# Nanobody variants against a PIN family protein

Our target was a putative toxin-antitoxin system toxin component, PIN family, from Ekhidna sp.

Target sequence: MRVFTDTNFLLSALITDGFSQRVFEEILEQHEPVYSMRVRDELIRKLKTKFQVPNDRIHILLYRIKTYGLVADAEKVKYKLRDANDEIILATAISEKAEVIVTGDKDLLSMNDSISEIEILTPRQFWEKYHEP

Starting nanobody, numbered sequentially along the chain: QVQLQESGGGLVQPGGSLRLSCAASGLTFSIVQMSWYRQAPGKERELVATTIIIYGLTQYADSVKGRFTISRDNAKNTVSLQMNSLKPEDTAVYYCNLAGFDDGDLEEYWGQGTQVTVSS

A model of the two together, with the target as the first chain:
């Protein structure tokens, strides 16, 4: 599947040793992972400013997503959400024909029952639905 | 339900020492990062010290490097800040901050703060 992942999912996968890391590895091995320029820039910014990760470590972490499809952000927004950044993320994933967004963002997740263009799932929901033993 | 409780603040003379402590309770997720911030009156809150648990990484603001030491008690979800060679410029409310991830969502919590006053 073509799977869009957001900033906080990528952070949780890259800087923890837990379940999100397993979901991330499944996406890399079995699916077509994509993220946007907005997500990449936010990931780097949070690694630097929120988590104070040294630059040499950031380069190593970014190498783990080297094979991700990097896409341009959507210019038009179809759905209104509480955060304008989330509106752009949703529009980008839909316009790039992602089948699923994997996110912990509750505002994005709240749209899952309201739209038909894309599934919006937590890492746990994605694993339970699409992981095959 | 998640609560952070700071302790150890007070009044101290320049050159003195204090040890701040922060205890976390009510956690439903794994902690990734524990930090100390401070805010002086009329200023923005600034990072003082942080530790990222999985990598054992610690970082300090330049203004406190060599004087302050962050440490963590893994068994008790407690973070401490040893503050030595205190200066009047260190006067602020000190806040404990805790961050972690719950199923891909970033969770962040703040304590109520503890006052540190460095004055002769």
């Amino acid at each position: 599947m073509r799977v869009f992942t957001d900033t906080n999912f990528l952070l949780s996968a890259l800087i923890t040793d837990g379940f999100s890391q397993r979901v991330f590895e499944e996406i890399l091995e079995q699916h077509e992972p994509v993220y946007s320029m907005r997500v990449r820039d936010e990931l780097i910014r949070k690694l630097k400013t929120k988590f104070q990760v040294p630059n040499d470590r950031i380069h190593i972490l970014l190498y783990r997503i080297k094979t991700y499809g990097l896409v341009a952000d959507a210019e038009k927004v179809k759905y209104k959400l509480r955060d304008a950044n989330d509106e752009i993320i949703l529009a980008t994933a839909i316009s790039e024909k992602a089948e699923v967004i994997v996110t912990g963002d509750k505002d994005l997740l709240s749209m899952n029952d309201s739209i038909s263009e894309i599934e919006i799932l937590t890492p746990r929901q994605f694993w339970e639905k699409y992981h095959e033993p | 339900q998640v609560q952070l409780q700071e302790s150890g603040g007070g009044l101290v003379q320049p050159g003195g020492s204090l040890r701040l402590s922060c205890a976390a309770s009510g956690l439903t997720f794994s902690i990734v990062q524990m930090s100390w911030y401070r805010q002086a009156p009329g200023k923005e809150r600034e990072l003082v010290a942080t530790t990222i648990i999985i990598y054992g990484l610690t970082q300090y603001a330049d203004s406190v490097k060599g004087r302050f030491t962050i440490s963590r008690d893994n068994a008790k979800n407690t973070v401490s800040l040893q503050m030595n060679s205190l200066k009047p410029e260190d006067t602020a409310v000190y806040y404990c901050n805790l961050a972690g991830f719950d199923d891909g969502d970033l969770e962040e919590y703040w304590g109520q703060g503890t006052q540190v006053t460095v004055s002769s």

All structures and binding effects here were computed, not measured.

## 1. Positions 55 and 103

We began with Y to V at position 55 and D to Y at 103, a variant predicted to bind far less avidly than the reference, our starting nanobody. In CDR2, Y55 had hydrogen-bonded to the target's L14 backbone and packed against I15 and R57. In CDR3, D103 had hydrogen-bonded to target T122 and the R124 backbone. The variant had no reliable pose to inspect.

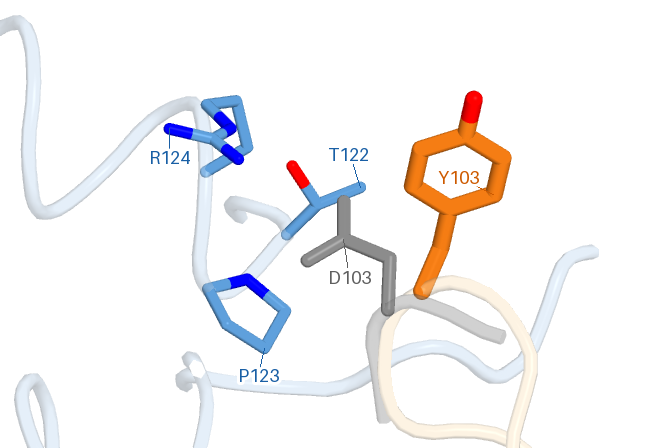
D to Y at position 103 near target T122, P123 and R124, with the old side chain gray, the new orange and target residues blue. The close-ups each come from a single predicted structure, whose polar contacts are dashed; a bond that most other predictions lack is treated as absent in the text.

## 2. Positions 54 and 107

For I to R at position 54 and E to Y at 107, the computed call was favorable, making this the new reference. In CDR2, R54 kept isoleucine's packing on target I15, T16 and D17 and added hydrogen bonds to Q21 and the L14 and T16 backbone. Those bonds plausibly outweighed the like charge of target R64 nearby. Binder position 107 only grazed target K106, before and after.

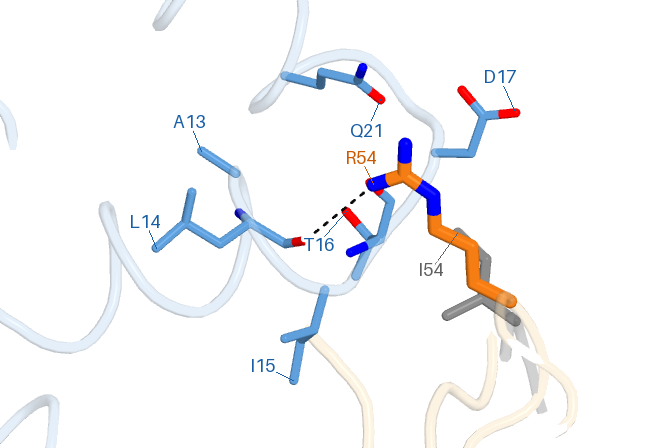
I to R at position 54, with target A13 through D17 and Q21.

## 3. Positions 55 and 103

With Y to G at position 55 and D to W at 103, much predicted affinity was lost. Again no trustworthy pose emerged. Glycine removed the tyrosine side chain and tryptophan replaced a small acid with bulk, so either could have been responsible.

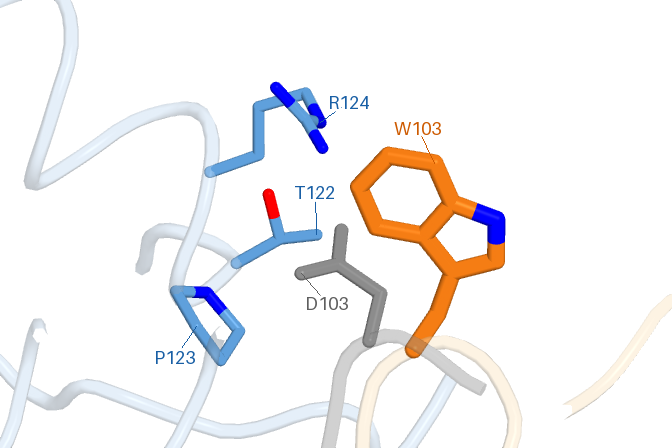
D to W at position 103, with target T122, P123 and R124.

## 4. Positions 52 and 55

The variant with I to K at position 52 and Y to I at 55 was expected to bind less avidly than the reference. In CDR2, K52 still packed on target F51 and added a bond to its backbone. But binder I55 merely brushed target R57, and both binder positions 54 and 55 lost their bonds to the L14 backbone, a likely cost.

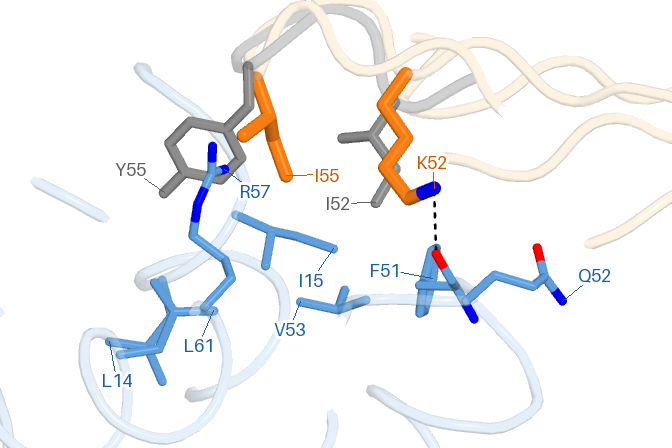
Y to I at position 55 and I to K at 52, with target L14, I15, F51 and R57.

## 5. Positions 33 and 55

Q to M at position 33 with Y to L at 55 drew an unfavorable prediction. In CDR1, methionine packed on target K50 and F51 but gave up glutamine's hydrogen bonds to K50. Leucine packed on target I15 and L61 and gained a backbone bond to R57, but lost the one to L14. Packing apparently did not replace those polar contacts.

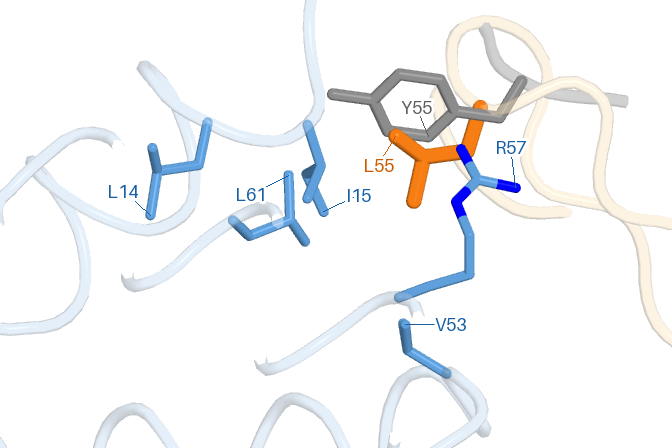
Y to L at position 55, with target L14, I15, R57 and L61.

## 6. Positions 101 and 105

After F to R at position 101 and D to Y at 105, both in CDR3, modelled affinity fell sharply and the pose shifted. F101 had nestled among target L11, S12, I15, T16 and F51, whereas arginine reached only T16 and the D17 backbone. Binder Y105 gained contacts, including hydrogen bonds to target D6 and T103, but these seemingly could not offset the lost hydrophobic anchor.

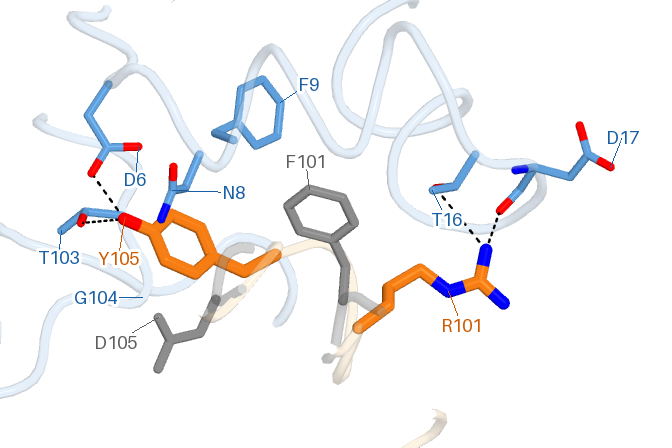
D to Y at position 105 and F to R at 101, with target D6, N8, T16, D17 and T103.

## 7. Positions 52 and 105

I to L at position 52 with D to E at 105 gave a variant predicted to bind more avidly, and it became the reference. The longer glutamate stayed against target G104 and reached N8 with a hydrogen bond, which may have helped. Leucine touched target F51 more lightly than isoleucine had, so its contacts offered no clear explanation.

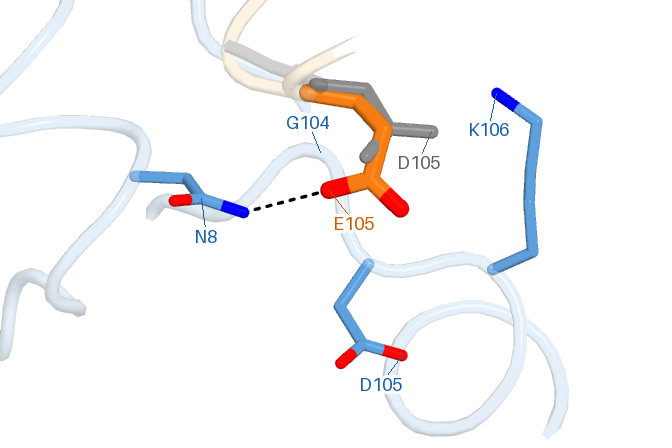
D to E at position 105, with target N8, G104, D105 and K106.

## 8. Positions 55 and 103

The computed call on Y to S at position 55 and D to A at 103 was unfavorable. Both smaller side chains scarcely met the target. Serine lost the L14 bond and I15 packing, while alanine could not keep the bonds to T122 and R124.

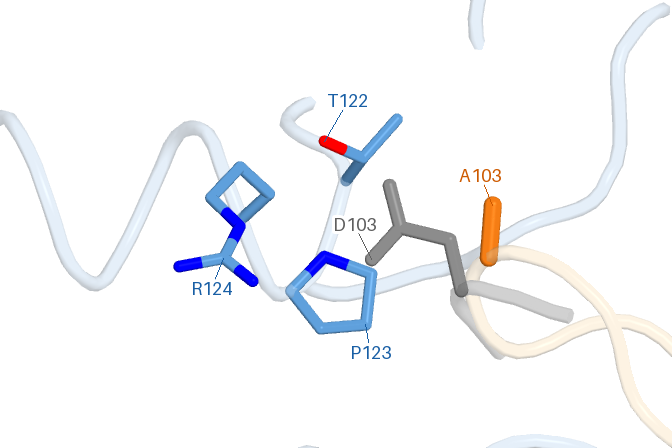
D to A at position 103, with target T122, P123 and R124.

## 9. Positions 103 and 104

D to T at position 103 and G to Y at 104 brought a large loss of predicted affinity. Threonine made no lasting contact. Where glycine had only skimmed the target, tyrosine packed on target G104, T122 and P123 and took over the R124 backbone bond. The ring may have displaced its neighbor, and binder Q33 also lost its bonds to target K50.

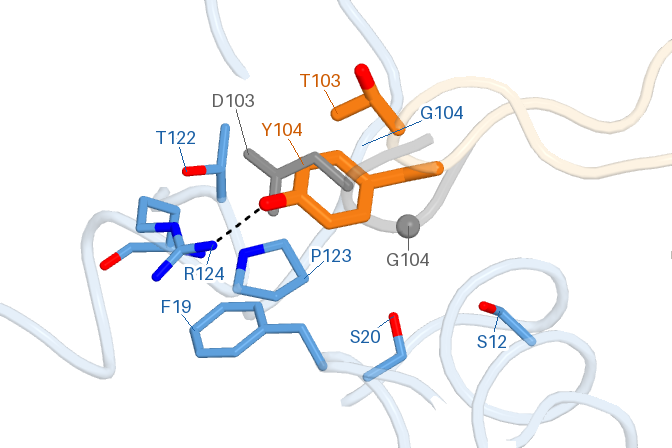
G to Y at position 104 and D to T at 103, with target G104, T122, P123 and R124.

## 10. Positions 30 and 32

The CDR1 variant with S to D at position 30 and V to A at 32 was expected to bind more avidly, and we carried it forward as the reference. D30 packed on target T16, where serine had made no stable contact. Alanine lay against target I15 instead of valine's T16, and binder L52 settled onto I15 and F51. This closer fit perhaps outweighed the bonds that binder Q33 and N97 lost to target K50, with Q33 switching to Q52.

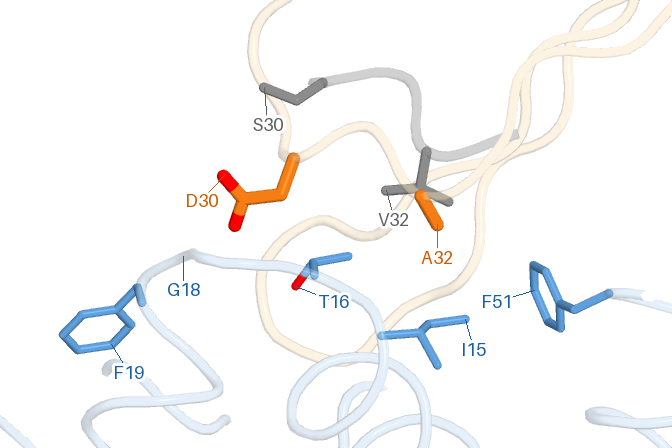
V to A at position 32 and S to D at 30, with target I15, T16 and F51.

## 11. Positions 52 and 108

For L to R at position 52 and E to D at 108, the prediction was strongly unfavorable. In CDR3, the shorter acid preserved the salt bridge to target K50. Arginine traded packing on target I15 and F51 for a bond to the F51 backbone, and binder Y55 lost its L14 bond. Charge seemed poorly suited to this hydrophobic patch.

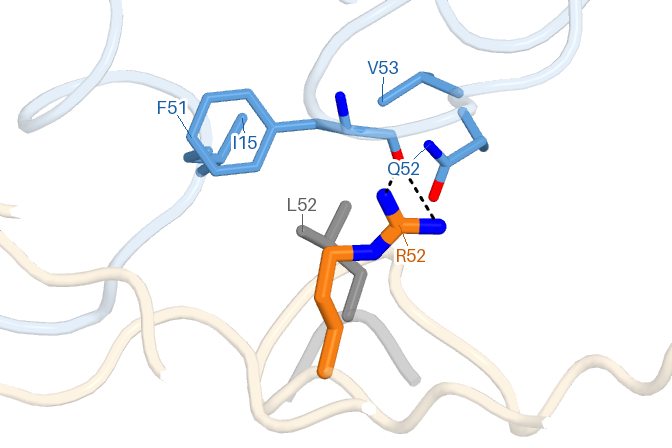
L to R at position 52, with target I15, F51, Q52 and V53.

## 12. Positions 50 and 103

With T to H at position 50 and D to Q at 103, computed affinity was lost. In CDR2, histidine kept threonine's packing on target Q52 and added a bond to the F51 backbone. Glutamine retained the bonds to target T122 and R124. The contacts did not readily explain the decline, though removing a negative charge near R124 might have mattered.

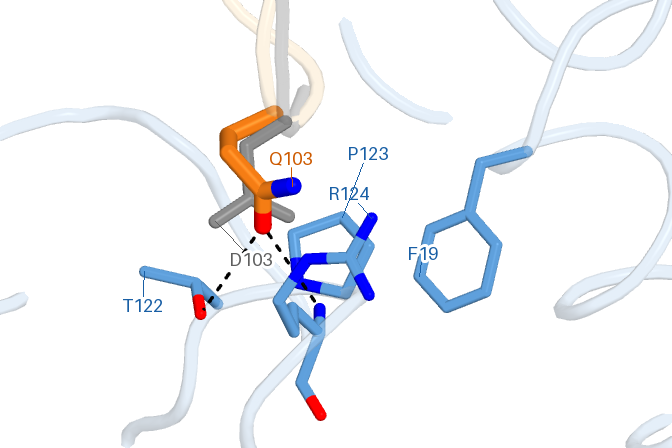
D to Q at position 103, with target T122, P123 and R124.

## 13. Positions 33 and 52

The variant with Q to E at position 33 and L to M at 52 was predicted to bind less avidly than the reference. Methionine packed on target I15 and F51, as leucine had. Glutamate, lacking the amide's hydrogen-bond donor, stayed on F51 but lost the bond to target Q52. Binder Y55 also slipped off I15.

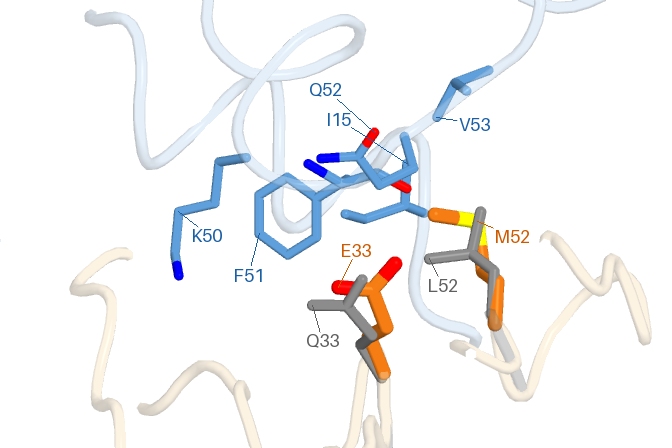
Q to E at position 33 and L to M at 52, with target I15, F51 and Q52.

## 14. Positions 33 and 55

Q to M at position 33 and Y to L at 55 returned, now on the updated reference, and the computed call was unfavorable. Methionine kept target F51 but lost the Q52 bond. Leucine held only target L61, giving up I15 and the L14 backbone, which again suggested that hydrophobic bulk was not enough.

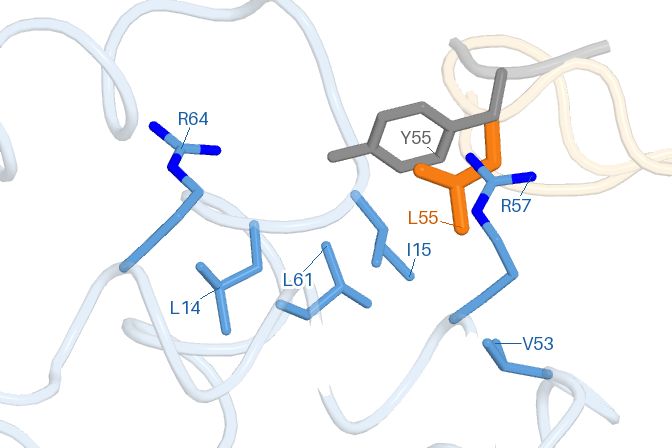
Y to L at position 55, with target L14, I15 and L61.

## 15. Positions 52 and 103

L to K at position 52 and D to T at 103 cost a great deal of predicted affinity. Lysine bonded to the target's F51 backbone but abandoned the packing on I15 and F51. Threonine lost the bonds to target T122 and R124, so two separate patches were disrupted together.

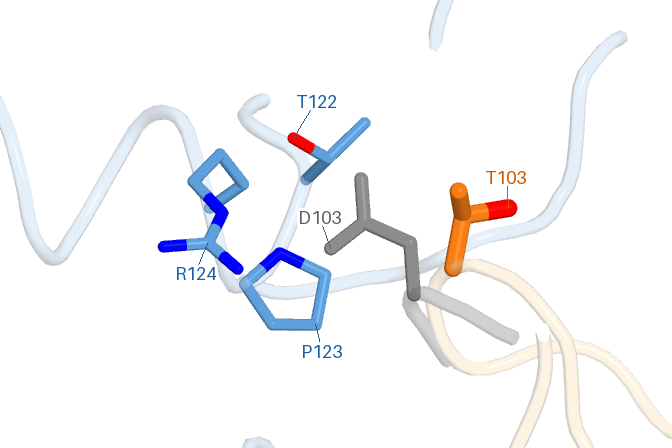
D to T at position 103, with target T122, P123 and R124.

## What the predictions favored

The best design was the tenth variant, with a confidently modelled interface and far stronger predicted binding than the start. It combined the substitutions from variants 2, 7 and 10.

Final sequence: QVQLQESGGGLVQPGGSLRLSCAASGLTFDIAQMSWYRQAPGKERELVATTLIRYGLTQYADSVKGRFTISRDNAKNTVSLQMNSLKPEDTAVYYCNLAGFDDGELYEYWGQGTQVTVSS

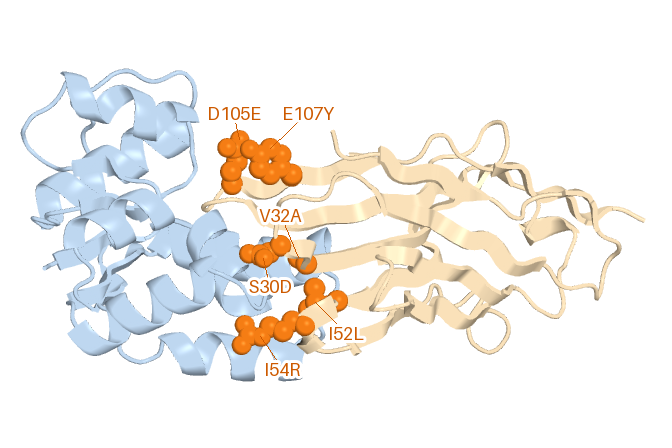
The final complex, with the target pale blue, the binder pale orange and side chains that differ from the start as orange spheres.

Because substitutions came in pairs, preferences at single positions remained inferences. The predictions favored hydrophobic cover for target I15 and F51, supplied by binder F101 and L52, with a small A32 alongside and D30 against target T16. They favored hydrogen-bond donors facing the target backbone from A13 to T16, here the long R54 and aromatic Y55. Around these sat binder Q33 bonding to target Q52, D103 bonding to T122 and R124, and E108 pairing with K50.

The changes to avoid were those seen only in variants predicted to bind worse: positive charge at binder position 52 or 101, bulk at 104, and any tested replacement of Q33, Y55 or D103.